Designing a minibinder against a MarR family regulator

The target is a MarR family winged helix-turn-helix transcriptional regulator from Bacillales, with this sequence: MNRREELYSVMSDYVAKLVVGYAKMNELSSSQLYILKVLGTKGDKNCSELAKLLDVSLPAVTSLVNKLVKKGYVRRHTPENNRRVVMLQISQPGLEMLRQSDARFAEIMDEMLQDFPEEELDVLLGYYKRMNGNMKIKQMQD

The starting binder has 66 residues: SILEEAIDWVYNGDPTLEEIRREIRRLLAKAEEAKARGDGDGVEKEFEYLEAAFFLSNMYFAEKYR

A model of the two together, with the target as the first chain:
């Protein structure tokens, strides 16, 4: 087995472990968490904007949003300057859910990197930046 | 969840590469069926199926090149 094939195996196993770690920390579905992340990082959105971002129908987004509102993670509001538009805003419990998700991810990353001295982290960072640059070509082909 | 079942199956069921590949194809087909429903439950199921298929795809390559 050559070095590249060894890397294919090791990197694939590493990604699988990240999926496992992430799955164990969330009570929300991936689609629900994605909506929360959009609202928490990109600001308030209406259902039409979310439908476009998720590439799904407006009725489907409305159903997903209703579930998040029922759980208390999202609330609806009408902006003072345009009361015909219902905007969706992440709630304080929704922000806490995002914080817990981010904290769990950071714990996994810290565990993975725990034995690396700073010099080795600098080298690793350079490799990941180069690999990320290469991956843009693959994403454009899809 | 669908993902948790897949995780348990791989780590405790020790499937062959062909069994994993077959399950990936099944999960992707299920994801398409779920997407076609056009409602929020369908979108959530689609994501669950894709997530499990993504996990299994990485386990497949991890084992294939081991």
């Amino acid at each position: 087995m050559n070095r590249r094939e060894e890397l294919y195996s090791v990197m694939s196993d590493y990604v699988a472990k990240l999926v496992v770690g992430y799955a164990k920390m969330n009570e929300l579905s991936s689609s629900q968490l994605y909506i929360l992340k959009v609202l928490g990082t990109k600001g308030d959105k209406n259902c039409s904007e979310l439908a476009k971002l998720l590439d799904v129908s407006l009725p489907a987004v409305t159903s997903l949003v209703n579930k998040l509102v029922k759980k208390g993670y999202v609330r609806r509001h009408t902006p003072e300057n345009n009361r015909r538009v219902v905007m969706l805003q992440i709630s304080q419990p929704g922000l806490e859910m995002l914080r817990q998700s981010d904290a769990r991810f950071a714990e996994i990353m810290d565990e993975m990197l725990q034995d690396f001295p700073e010099e080795e982290l600098d080298v690793l960072l350079g490799y990941y930046k180069r690999m990320n640059g290469n991956m843009k070509i693959k994403q454009m082909q899809d | 969840s669908i993902l948790e079942e897949a995780i348990d199956w791989v780590y405790n069921g020790d499937p062959t590469l062909e069994e994993i590949r077959r399950e990936i194809r099944r999960l992707l087909a299920k994801a398409e069926e779920a997407k076609a429903r056009g409602d929020g439950d369908g979108v959530e199921k689609e994501f669950e199926y894709l997530e499990a298929a993504f996990f299994l795809s990485n386990m497949y390559f991890a084992e294939k090149y081991r």

The binder's third helix runs along the target, from Val56, Leu64 and Lys67, past Ser29 to Gln32, across a nonpolar patch from Val15 to Ala23, to Glu5, Tyr8 and Ser9. Its first helix also touches the patch. All structures and binding changes here are computed, with no experimental confirmation. Each round mutates the template, the best binder so far.

Tighter or looser binding after aspartate 39 to histidine? Looser, by prediction. Asp39 sits in a binder loop and only grazes target Ala60, yet the variant cannot be placed reliably. So faint a contact does not explain the loss.

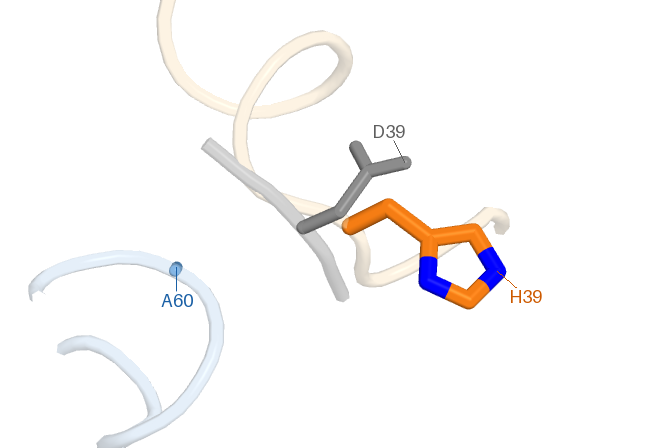
Aspartate 39 to histidine near target Ala60, with the old side chain gray, the new one orange and target residues blue. In every panel, a dashed line is a polar contact in that particular model; a bond that most other predictions lack is treated as absent in the text.

Does phenylalanine 47 to tryptophan make the binder bind better? Yes, predicted binding rises sharply. On the third helix, Phe47 rests against target Ser30 and Ser31. Tryptophan keeps both and reaches Tyr34, so its larger ring probably covers more surface. This becomes the template.

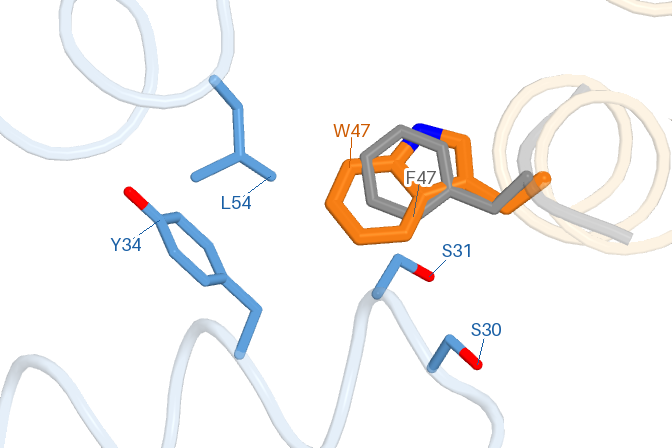
Phenylalanine 47 to tryptophan, with target Ser30, Ser31, Tyr34 and Leu54.

Is binding preserved with glutamate 44 to glycine and asparagine 58 to leucine? No, it is predicted to fall steeply, and no dependable pose emerges. In the third helix, Glu44 hydrogen-bonds to target Ser29 and Gln32 and forms a salt bridge with Lys67, while Asn58 lies against Val15 and Ala16. Glycine cannot supply those side-chain bonds and may loosen the helix, though leucine could share the blame.

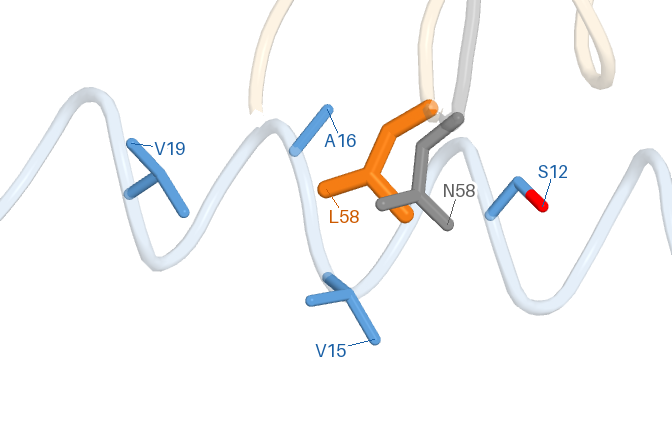
Asparagine 58 to leucine, with target Ser12, Val15, Ala16 and Val19.

Is binding tighter or looser after glutamate 4 to glutamine and glutamate 51 to lysine? The model says looser. Position 4, in the first helix, gives up faint contacts with target Ala23 and Asn26. Lys51, in the third, still hydrogen-bonds to Ser30, but binder Phe55 slips off target Val19. The more positive charge may be unsuitable, though neither mutation is isolated.

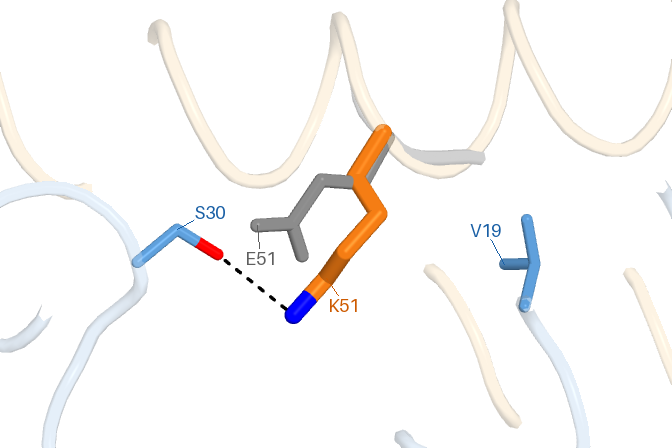
Glutamate 51 to lysine, with target Val19 and Ser30.

Do tryptophan 47 to leucine and tyrosine 65 to lysine improve binding? No, computed binding is far worse, with no reliable placement. Both remove aromatic rings from the third helix: one against target Ser30, Ser31 and Tyr34, the other against Glu5, Tyr8 and Ser9. The replacements probably cannot match those broad surfaces.

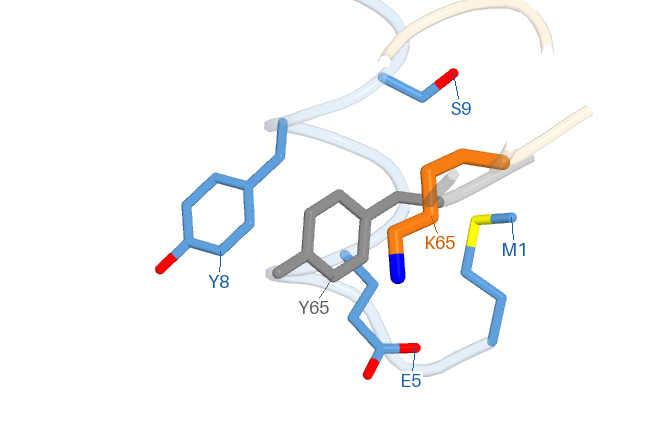
Tyrosine 65 to lysine, with target Met1, Glu5, Tyr8 and Ser9.

Does binding hold up with methionine 59 to isoleucine and phenylalanine 61 to tyrosine? It holds and improves, in the prediction. Both lie in the third helix, where position 59 still meets target Ala16 and position 61 still skims Ser9 and Ser12. The stiffer isoleucine or the added hydroxyl may help, but the unchanged contacts cannot say. Both join the template.

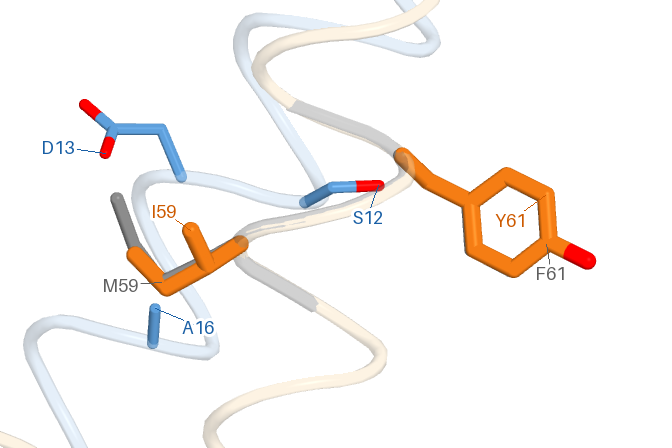
Methionine 59 to isoleucine and phenylalanine 61 to tyrosine, with target Ser12, Asp13 and Ala16.

Tighter or looser after tryptophan 47 to phenylalanine and tyrosine 61 to phenylalanine? Much looser, as modelled. Position 47 loses target Ser30 and Tyr34, keeping only Ser31, while position 61 keeps its light contacts. Binder Glu44 also loses Ser29, although Val43 gains Ala60. Given the earlier gain from tryptophan alone, its removal is the likely main cause.

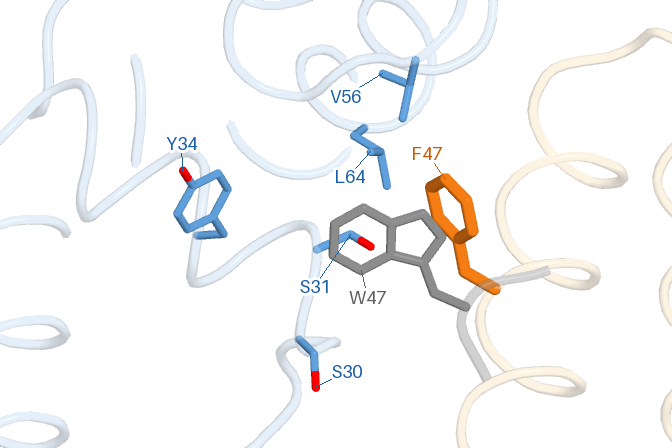
Tryptophan 47 to phenylalanine, with target Ser30, Ser31, Tyr34, Val56 and Leu64.

Does the binder do better with valine 10 to alanine and arginine 25 to glutamate? Yes, predicted binding goes up. These positions, in the first and second helices, have no lasting target contact before or after. Any benefit is presumably indirect, perhaps through the binder's fold or charge. Both are carried forward.

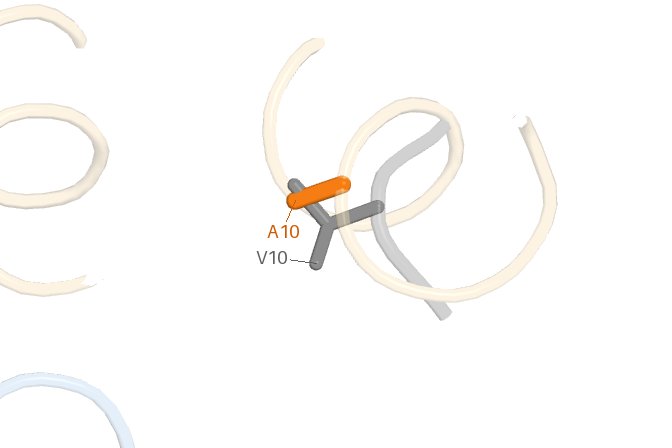
Valine 10 to alanine, with no target residue near enough to draw.

Is binding preserved with valine 43 to tryptophan and tyrosine 65 to asparagine? No, a large drop is predicted. Early in the third helix, Trp43 adds target Ser31 and Ala60 to valine's partners, Val56 and Leu64. But Asn65 loses Tyr8 and only brushes Met1, Glu5 and Ser9. Binder Glu44 and Ala62 also stop packing against target Ser29 and Ser12, respectively. Crowding at 43, the missing ring at 65, or both could be responsible.

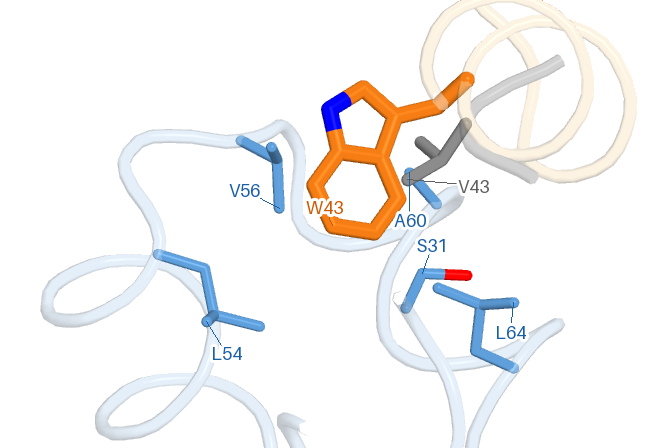
Valine 43 to tryptophan, with target Ser31, Leu54, Val56, Ala60 and Leu64.

Tighter or looser after glutamate 4 to leucine? Neither, really, by prediction. Glu4 has no stable target contact in this template, and leucine just grazes Ala23, apparently too little to matter. The template stays.

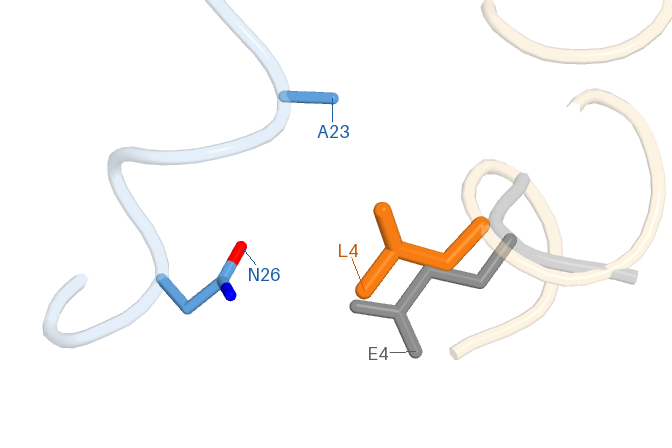
Glutamate 4 to leucine, with target Ala23 and Asn26.

Do aspartate 39 to threonine and glutamate 44 to aspartate strengthen binding? No, the pair is expected to bind worse. Thr39 still skims target Ala60. The shorter Asp44 keeps the Lys67 salt bridge and Ser29 hydrogen bond, but trades Gln32 for Ser31 and loses glutamate's packing, including against Leu64. This round alone cannot separate the two mutations.

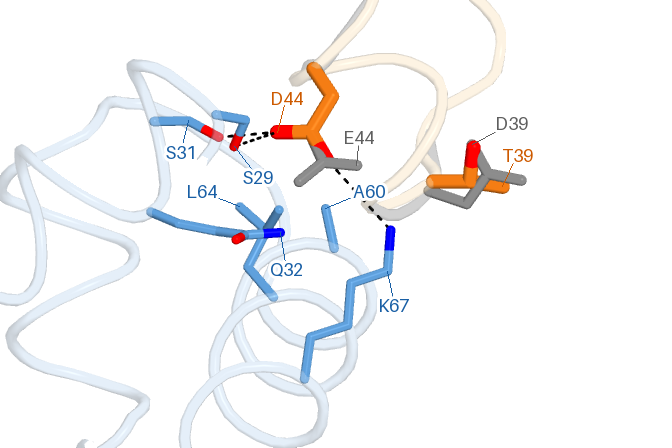
Glutamate 44 to aspartate and aspartate 39 to threonine, with target Ser29, Ser31, Gln32, Ala60, Leu64 and Lys67.

Is binding retained with glutamate 44 to aspartate and arginine 66 to glutamine? Yes, predicted binding is essentially preserved. Asp44 now hydrogen-bonds to target Ser29, Ser31 and Gln32 and still pairs with Lys67. At the binder's tail, Gln66 adds a faint touch on Met1 to arginine's on Ser9. Either acid seems workable at 44, which points to threonine 39 for the previous loss. Neither mutation is kept.

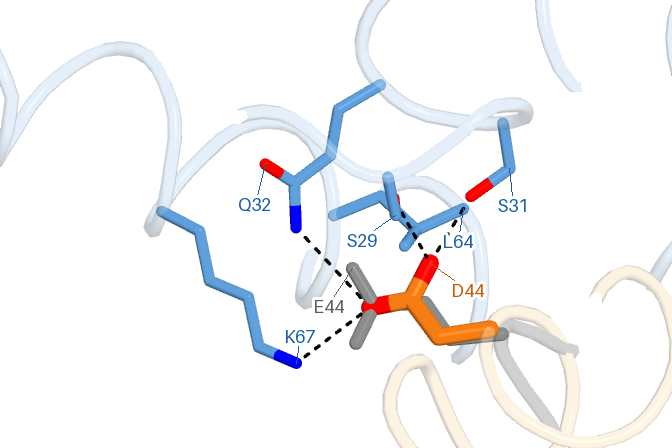
Glutamate 44 to aspartate, with target Ser29, Ser31, Gln32, Leu64 and Lys67.

Tighter or looser with glutamate 4 to leucine and leucine 50 to asparagine? About the same, as computed. Leu4 again brushes target Ala23. Position 50, though on the third helix, has no steady target contact with either residue, which may be why it tolerates a polar one. The template is unchanged.

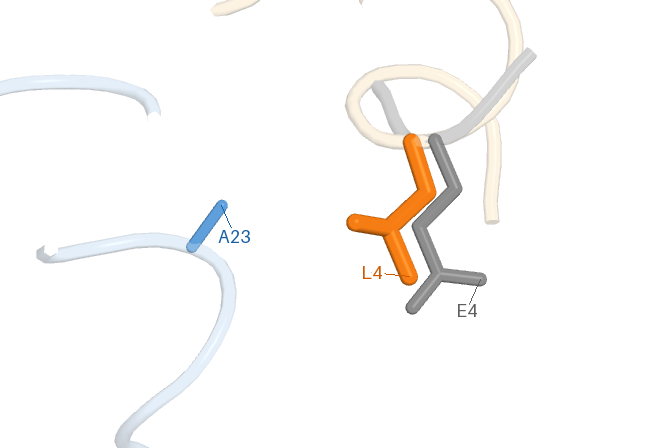
Glutamate 4 to leucine, with target Ala23.

Does arginine 66 to glutamine improve binding by itself? No, predicted binding stays about level, and the mutation is not kept. Glutamine lightly touches target Met1 as well as Ser9, and the lost positive charge seems unimportant here.

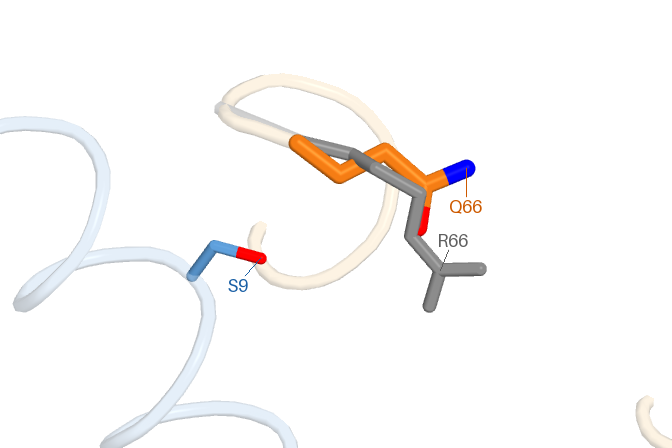
Arginine 66 to glutamine, with target Ser9.

Is binding preserved with aspartate 39 to tyrosine and tyrosine 65 to lysine? No, it is greatly reduced in the prediction, and the pose is uncertain. The loop by target Ala60 gains a bulky ring, while the ring against Glu5, Tyr8 and Ser9 disappears. Both positions have changed in earlier losing variants, so either could be the cause.

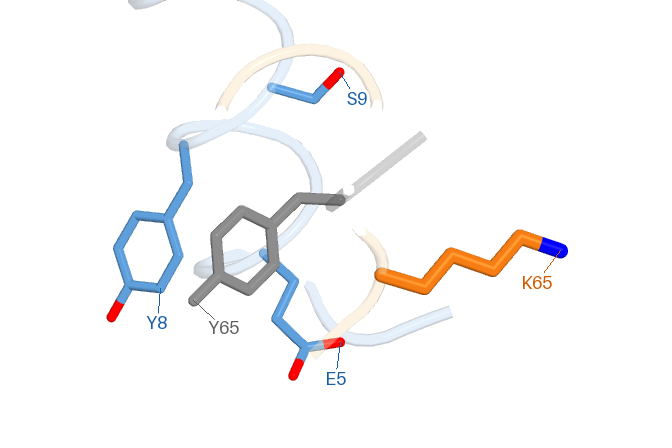
Tyrosine 65 to lysine, laid onto the earlier design's pose, with target Glu5, Tyr8 and Ser9.

Tighter or looser after glycine 40 to aspartate and isoleucine 59 to leucine? Far looser, the model predicts. At the start of the third helix, Gly40 lies lightly against target Ala60, Ser63 and Leu64, whereas aspartate packs against Ser63 alone. Leu59 retains only a faint touch on Ala16. A side chain at 40 may obstruct close approach, or leucine may fit less well.

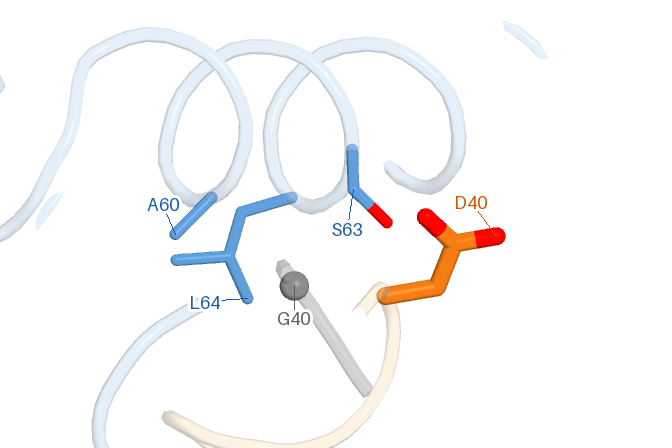
Glycine 40 to aspartate, with target Ala60, Ser63 and Leu64.

The best design is therefore the template from round eight, carrying Ala10, Glu25, Trp47, Ile59 and Tyr61. It has a confidently modelled interface and is predicted to bind far better than the start: SILEEAIDWAYNGDPTLEEIRREIERLLAKAEEAKARGDGDGVEKEWEYLEAAFFLSNIYYAEKYR

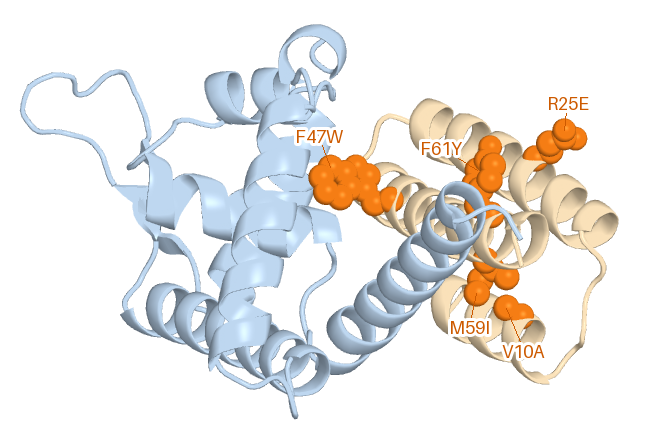
The final complex, with the target pale blue, the binder pale orange and side chains that differ from the start as orange spheres.

What does this target want from a binder? The predictions most clearly favor tryptophan at binder position 47, spanning target Ser30, Ser31 and Tyr34. They also favor an acid at 44 for target Ser29, Gln32 and Lys67, and tyrosine at 65 against Glu5, Tyr8 and Ser9, although those positions change only alongside others. Nonpolar binder residues Leu3, Ile7, Phe54, Phe55 and Ile59 cover the target's Val15 to Ala23 patch, with Asn58 beside them. Binder Val43 meets target Val56 and Leu64, Glu51 bonds to Ser30, and Asp41 pairs with Lys67.

The predictions argue against shrinking the rings at binder positions 47 and 65 or replacing Asp39. More tentatively, they disfavor bulk at 40 or 43, lysine at 51, and leucine at 58 or 59. The substitutions at 4, 50 and 66 bring no predicted gain.